# Substitutions in a minibinder against an EFTu/EF1A C-terminal domain protein

The surface covered by this binder combines strand edges, several loops and a short helical turn, with polar groups lying beside hydrophobic side chains. It belongs to a translation elongation factor EFTu/EF1A C-terminal domain-containing protein from Gammaproteobacteria. All structures here are models, and every effect on binding comes from a computed score rather than an experiment.

Target sequence: MNNQREPDVEALVTYLSTEDGGRKSAMYEGFSPNHLVRDDYLTSGRHEFLDKDVVYPGDTVRVNVWFITPGVYPNTLWVGREISVQEAGHVIGTAGITKIYNKVLEKSS

Starting binder, 64 residues: ESLEQLRQQLREAQQALRDTRRMGRESTPEYADAYGLNFAQLDWDYRTLIAYLRQQIREYIANQ

Predicted complex (target, then binder):
């Protein structure tokens, strides 16, 4: 199966602590939350944790992300952009973009 | 980019939508919570991808 393409981006993700409104439970490889990639566009993406197997609320982790629909919102991201990470309509973290591998997403300056 | 690539991507998106719906029927709430899976959001994501790919195919054919 040839669906293991390169990640779309690498991000430094800070997952909110439970006290600050984040998740109550740990997150495992394959965790697939939502991302506000544009003010009007929330979309799923799979997280690959680069330095850990299990992530806890409150952690800051380097993460590779595969979005489901990157061609639908071209030119929306740039290195240093911060986007919210959400679950069930609640912000559970912030992803600061550190690398963009899928050039469709990269905003030209 | 090519019509064959677009059609393959469409088939894969259609399969992913079917898989999402099967997983939504079969998954426990505990499993969905563990992986942050929102099957309604995933269903919407894949339907959006399918609509986008169908439009790209129509445009490719129209520009031949």
């Amino acid at each position: 199966m040839n669906n293991q393409r390169e990640p779309d981006v690498e991000a430094l993700v800070t997952y909110l602590s439970t006290e600050d409104g984040g998740r109550k439970s740990a997150m495992y490889e394959g965790f697939s939350p939502n991302h506000l990639v544009r003010d009007d566009y929330l979309t799923s993406g799979r997280h690959e944790f680069l330095d850990k197997d299990v992530v806890y609320p409150g952690d800051t982790v380097r993460v590779n992300v595969w979005f489901i629909t990157p061609g639908v919102y071209p030119n929306t991201l740039w290195v240093g952009r911060e986007i919210s990470v959400q679950e069930a309509g609640h912000v559970i973290g912030t992803a600061g973009i550190t690398k963009i591998y899928n050039k469709v997403l990269e905003k030209s300056s | 980019e090519s019509l064959e690539q677009l059609r393959q991507q469409l088939r894969e998106a259609q399969q992913a939508l079917r898989d999402t719906r099967r997983m939504g029927r079969e998954s426990t709430p505990e499993y969905a919570d563990a992986y942050g899976l929102n099957f309604a959001q995933l269903d919407w994501d894949y339907r959006t991808l399918i609509a986008y790919l169908r439009q790209q195919i129509r445009e490719y054919i129209a520009n031949q």

The binder's second helix lay against the target loops around Arg23 and Tyr28 to Ser32. Its third helix crossed the target's Tyr41 to Ser44 strand and continued over Ile68, Thr69, Gly71 and Val72. Each round altered the reference, meaning the best binder so far, and was compared with it.

## Round 1: Leu49 to Thr

Leu49, in the binder's third helix, packed against target Thr69. With Thr in its place, predicted affinity was lower, and the variant was dropped. It could not be placed reliably on the target. Thr is shorter, more polar and less suited to a helix, any of which might have mattered.

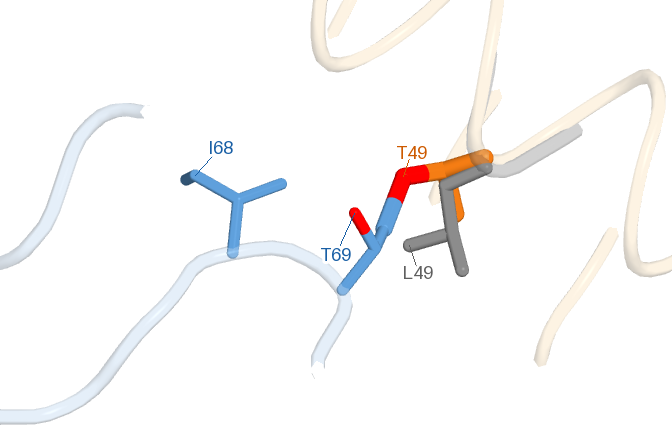
Leu49 to Thr, with the old side chain in gray, the new one in orange and target Ile68 and Thr69 in blue. In every panel, a dashed line is a polar contact in that particular model; some don't hold up in repeat predictions, and the text doesn't count them.

## Round 2: Asp45 to Gly and Tyr52 to Phe

Both positions lie in the third helix. Asp45 hydrogen-bonded to target Thr43 and Ser44, including the Ser44 backbone, and rested on Ile68. Tyr52 hydrogen-bonded to the target's Gly71 backbone and packed on Gly71 and Val72.

The modelled interface deteriorated sharply, leaving no dependable pose, and the pair was discarded. Both substitutions removed hydrogen-bonding groups, and Gly can also loosen a helix, but this round could not apportion the loss.

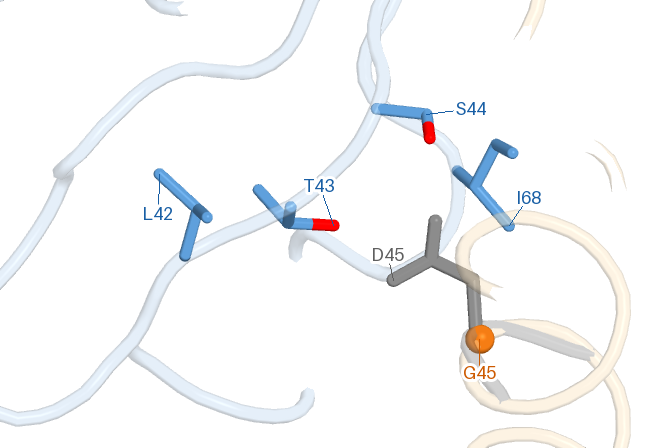
Asp45 to Gly, laid onto the reference pose, with target Leu42, Thr43, Ser44 and Ile68.

## Round 3: Gly36 to Ala

Gly36, in the loop after the binder's second helix, grazed target Arg23, Phe31, Ser32, Pro33 and Glu87. Predicted affinity fell steeply with Ala, so Gly stayed. No convincing pose emerged. The loop may need a backbone conformation that Gly adopts more easily than other residues.

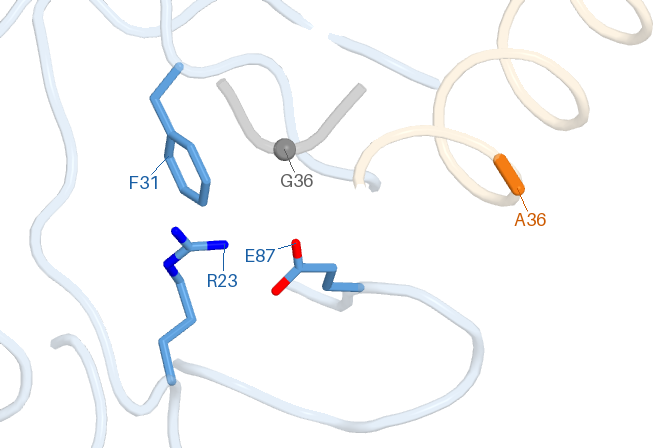
Gly36 to Ala, laid onto the reference pose, with target Arg23, Phe31 and Glu87.

## Round 4: Leu49 to Ile

The leucine resting on target Thr69 was next exchanged for its isomer. The variant was far inferior by the score and was set aside, its placement uncertain. Ile preserves size and hydrophobicity but, like Thr, branches at the beta carbon. I would infer that branching so near the backbone suits this helical site poorly.

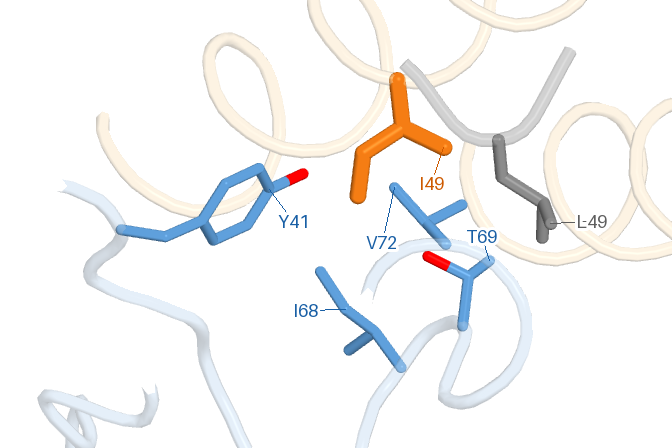
Leu49 to Ile, with target Tyr41, Ile68, Thr69 and Val72.

## Round 5: Tyr35 to His

Tyr35, in the second helix, packed along target Tyr28, Glu29 and Gly30 and formed a backbone-to-backbone hydrogen bond with Ser32. His was predicted to be deleterious and was not kept. The model gave no trustworthy arrangement, although a smaller, more polar ring would plausibly cover this loop less well.

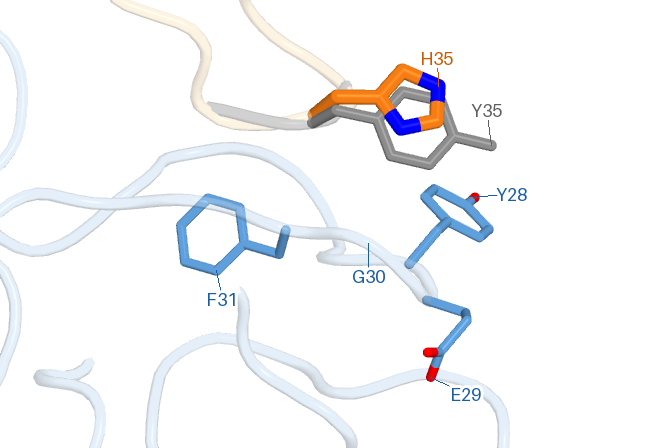
Tyr35 to His, with target Tyr28, Glu29, Gly30 and Phe31.

## Round 6: Gly36 to Ile

Here a bulky side chain replaced the glycine that skimmed target Arg23, Phe31 to Pro33 and Glu87. Predicted affinity fell and the reference stood. The pose was again unresolved. Since Ile cost less than Ala, crowding alone seems a poor explanation, whereas a backbone preference for Gly would fit both.

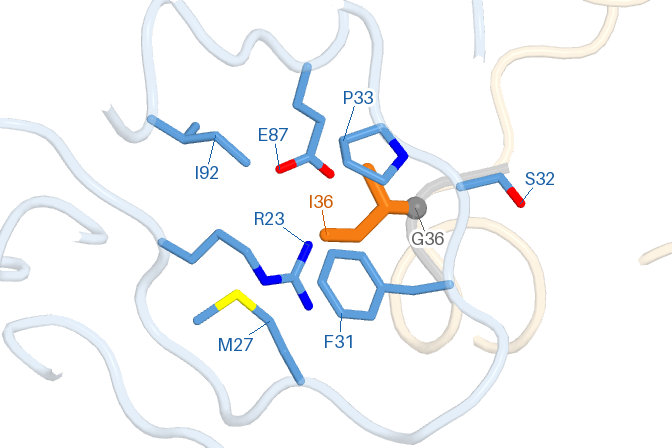
Gly36 to Ile, with target Arg23, Met27, Phe31, Ser32, Pro33, Glu87 and Ile92.

## Round 7: Asp45 to Asn

This substitution turned the carboxylate bonded to target Thr43 and Ser44 into an amide of similar size. Predicted affinity was much lower, and Asp remained. The variant had no reliable pose. Asn loses the charge and swaps an acceptor oxygen for a donor, which suggests that the target's hydroxyls and backbone favor a carboxylate here.

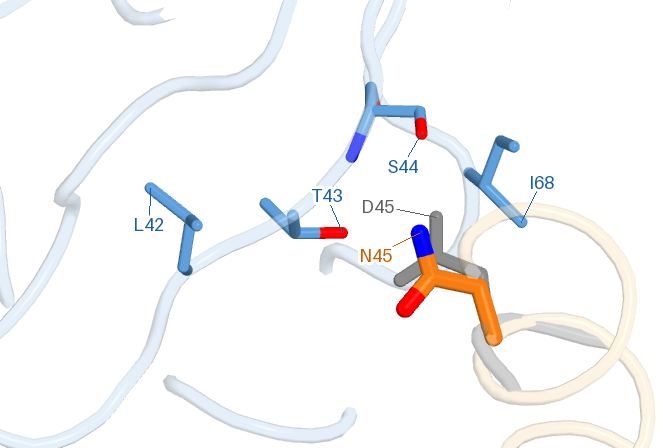
Asp45 to Asn, laid onto the reference pose, with target Leu42, Thr43, Ser44 and Ile68.

## Round 8: Ala34 to Asp

Ala34, in the second helix, lightly touched target Arg23, Ala26, Met27, Tyr28 and Phe31. The substitution was predicted to be neutral and was not carried forward. Asp only brushed Arg23 and Phe31. It formed no salt bridge with the arginine, so the added charge apparently had little to offer.

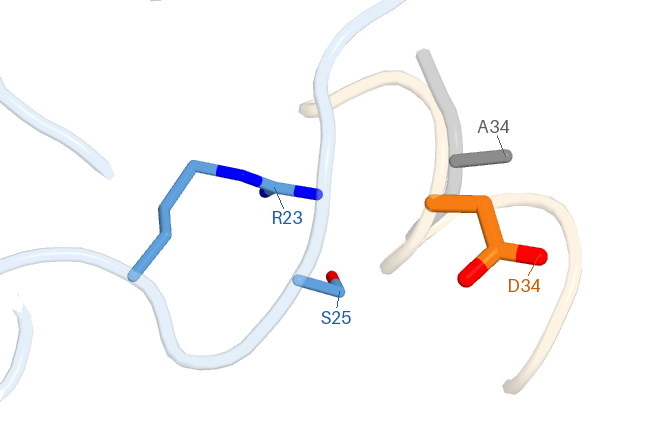
Ala34 to Asp, with target Arg23 and Ser25.

## Round 9: Asp45 to Glu

The acid facing target Thr43, Ser44 and Ile68 was lengthened by a methylene. Predicted affinity rose markedly, and this variant became the reference.

Glu45 kept the hydrogen bonds to Thr43 and Ser44, including the backbone bond, and now packed against both residues as well as Ile68. The longer chain probably let the carboxylate sit comfortably while covering more surface. The gain came even though binder Asp33 lost its salt bridge to target Arg23 and its hydrogen bond to Ser25.

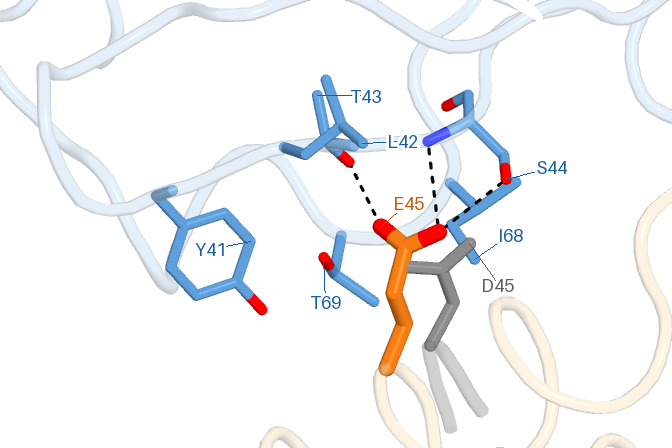
Asp45 to Glu, with target Tyr41, Leu42, Thr43, Ser44, Ile68 and Thr69.

## Round 10: Asp33 to Lys

Asp33, in the second helix, retained a backbone hydrogen bond to target Arg23 and lay near the like charge of Glu87. Reversing its charge was predicted to be strongly deleterious, and Asp was retained. No credible pose remained to inspect. Any relief near Glu87 may have been outweighed by bringing a positive charge close to Arg23.

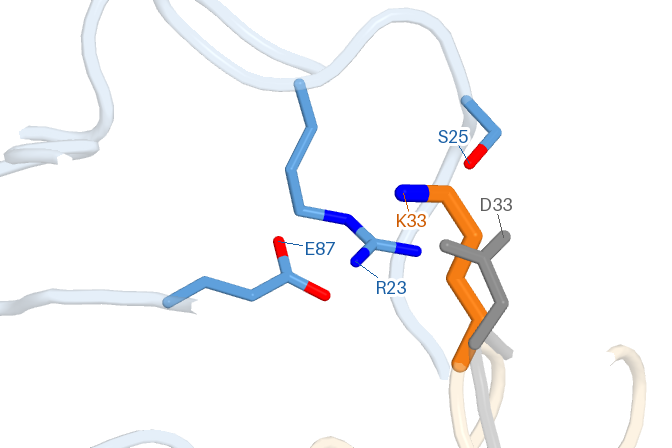
Asp33 to Lys, laid onto the reference pose, with target Arg23, Ser25 and Glu87.

## Round 11: Tyr35 to Asn

In the current reference, Tyr35 packed on target Gly30 and kept its backbone bond to Ser32. Asn was inferior by the score and went no further. The backbone bond survived but the Gly30 packing disappeared. Together with the His result, this pointed to a need for nonpolar surface.

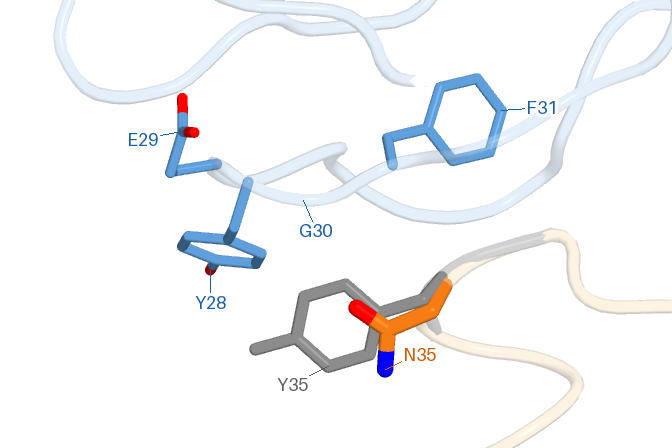
Tyr35 to Asn, with target Tyr28, Glu29, Gly30 and Phe31.

## Round 12: Thr28 to Ser and Tyr52 to Phe

Binder Thr28 sat in a loop without persistent target contact, and Tyr52 by now only grazed target Gly71. The modelled interface improved, and both substitutions entered the reference.

Ser28 likewise made no lasting contact, while Phe52 packed on Gly71 and Val72. Losing a hydroxyl that no longer bonded to the target may have let the ring settle, though neither substitution was tested alone. Phe52 was evidently tolerable in this setting, which casts suspicion on Gly45 in round 2.

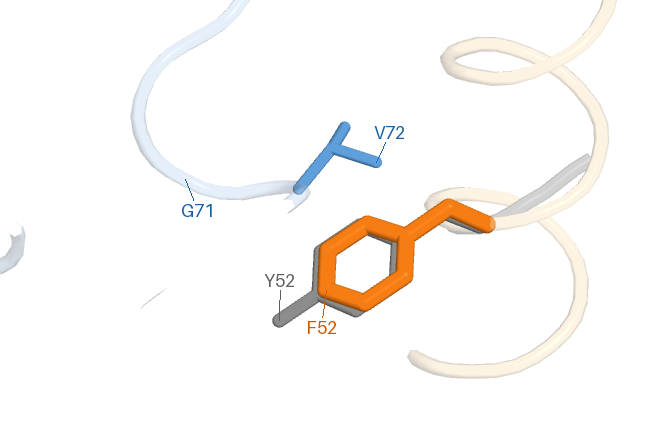
Tyr52 to Phe, with target Gly71 and Val72.

## Round 13: Asn38 to Asp

Asn38, in the loop before the binder's third helix, made a glancing contact with target Asn34. Predicted affinity fell a long way with Asp, and the variant was rejected. The binder adopted a different pose, in which Asp38 just touched target Asp40. That slight contact does not explain the loss, although the new charge may have disfavored the earlier arrangement.

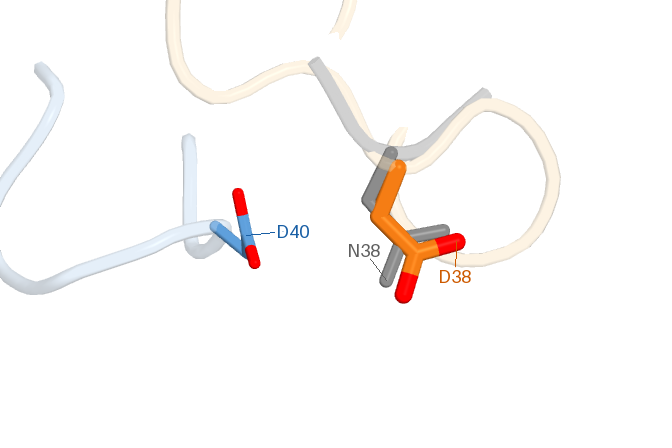
Asn38 to Asp, with the old binder laid onto the new pose and target Asp40 shown.

## Round 14: Tyr35 to Trp and Glu45 to Gln

Tyr35 lay on target Gly30 and bonded to the Ser32 backbone, while Glu45 engaged Thr43, Ser44 and Ile68. By the score the pair was greatly inferior, and neither was kept. The binder's position could not be established. Gln removed the carboxylate much as Asn had, making it a reasonable suspect, but the bulk of Trp could also have contributed.

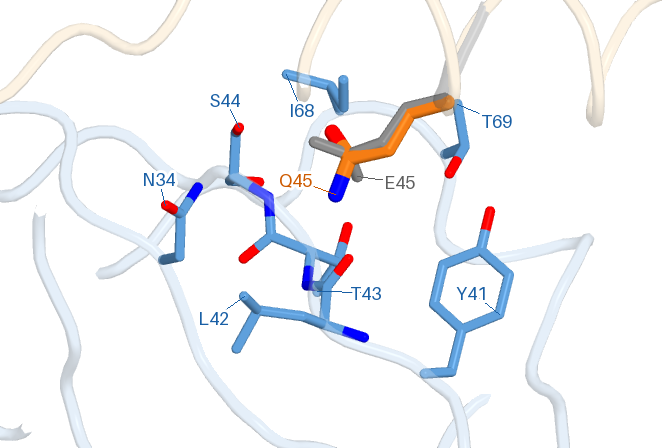
Glu45 to Gln, laid onto the reference pose, with target Asn34, Tyr41, Leu42, Thr43, Ser44, Ile68 and Thr69.

## Round 15: Leu42 to Met

Binder Leu42, in the third helix, only just reached target Ser44 and Ile68. Predicted affinity was higher with Met, which joined the reference.

Met42 packed on Ile68, presumably helped by its longer, flexible chain. Binder Glu45 gave up its packing on Ser44 but gained packing and a hydrogen bond with target Thr69, and binder Ala34 acquired a backbone hydrogen bond to Arg23. The benefit may therefore reflect a broader resettling.

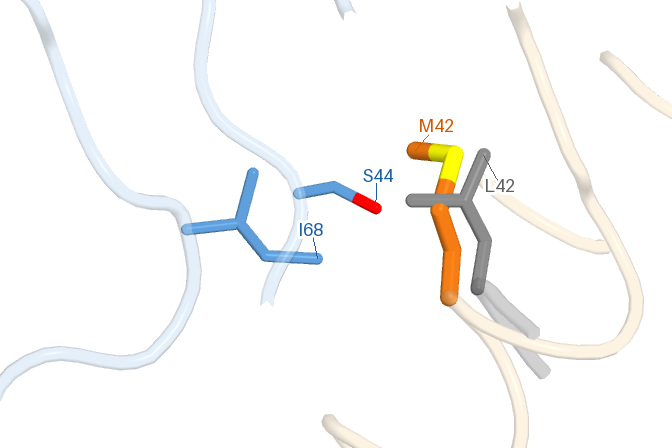
Leu42 to Met, with target Ser44 and Ile68.

## Round 16: Tyr35 to Leu

An aliphatic side chain replaced the ring that rested on target Gly30 beside the backbone bond to Ser32. Predicted affinity was essentially unchanged, so the reference kept Tyr. Leu preserved both contacts. Given the His and Asn results, hydrophobic cover seemed to matter more here than aromaticity.

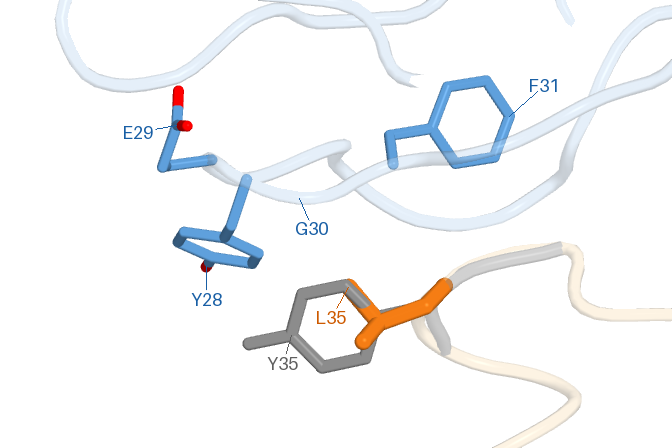
Tyr35 to Leu, with target Tyr28, Glu29, Gly30 and Phe31.

## The final design

The best design came from round 15 and carried Thr28 to Ser, Leu42 to Met, Asp45 to Glu and Tyr52 to Phe. Its interface was confidently modelled, and its predicted affinity was far higher than that of the starting binder.

Final binder: ESLEQLRQQLREAQQALRDTRRMGRESSPEYADAYGLNFAQMDWEYRTLIAFLRQQIREYIANQ

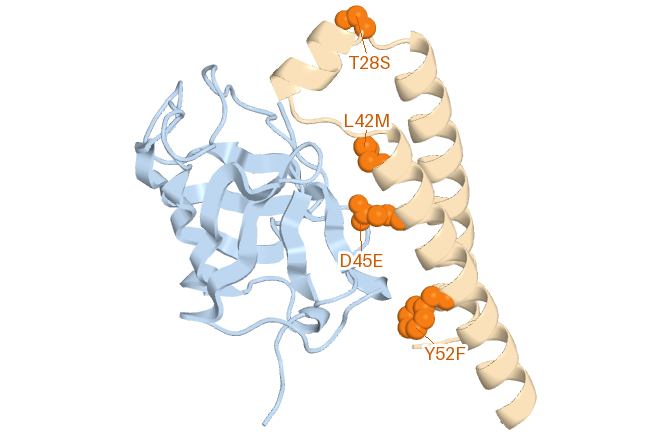
The final complex, with the target in pale blue, the binder in pale orange and side chains that differ from the start as orange spheres.

## What this target wants from a binder

The predictions favor a carboxylate at binder position 45, preferably Glu, hydrogen-bonded to target Thr43, Ser44 and Thr69. Around it they favor nonpolar cover of the target's Ile68 to Val72 patch, supplied by Met42, Tyr46, Leu49 and Phe52, although Phe52 was only assessed alongside other changes. Binder Gln41, Trp44 and Thr48 also made contacts in the final model but were never varied.

Against the target loops, the models favor a hydrophobic residue such as Tyr or Leu at binder position 35, lying on Gly30 with its backbone bonded to Ser32. They also favor keeping the binder's Gly36 and Asn38, along with Asp33, whose backbone joined that of Ala34 in bonding to target Arg23.

On the binder, the predictions argue against an amide at 45, beta-branched residues at 49, smaller polar residues at 35, replacing the glycine at 36, Lys at 33 and Asp at 38.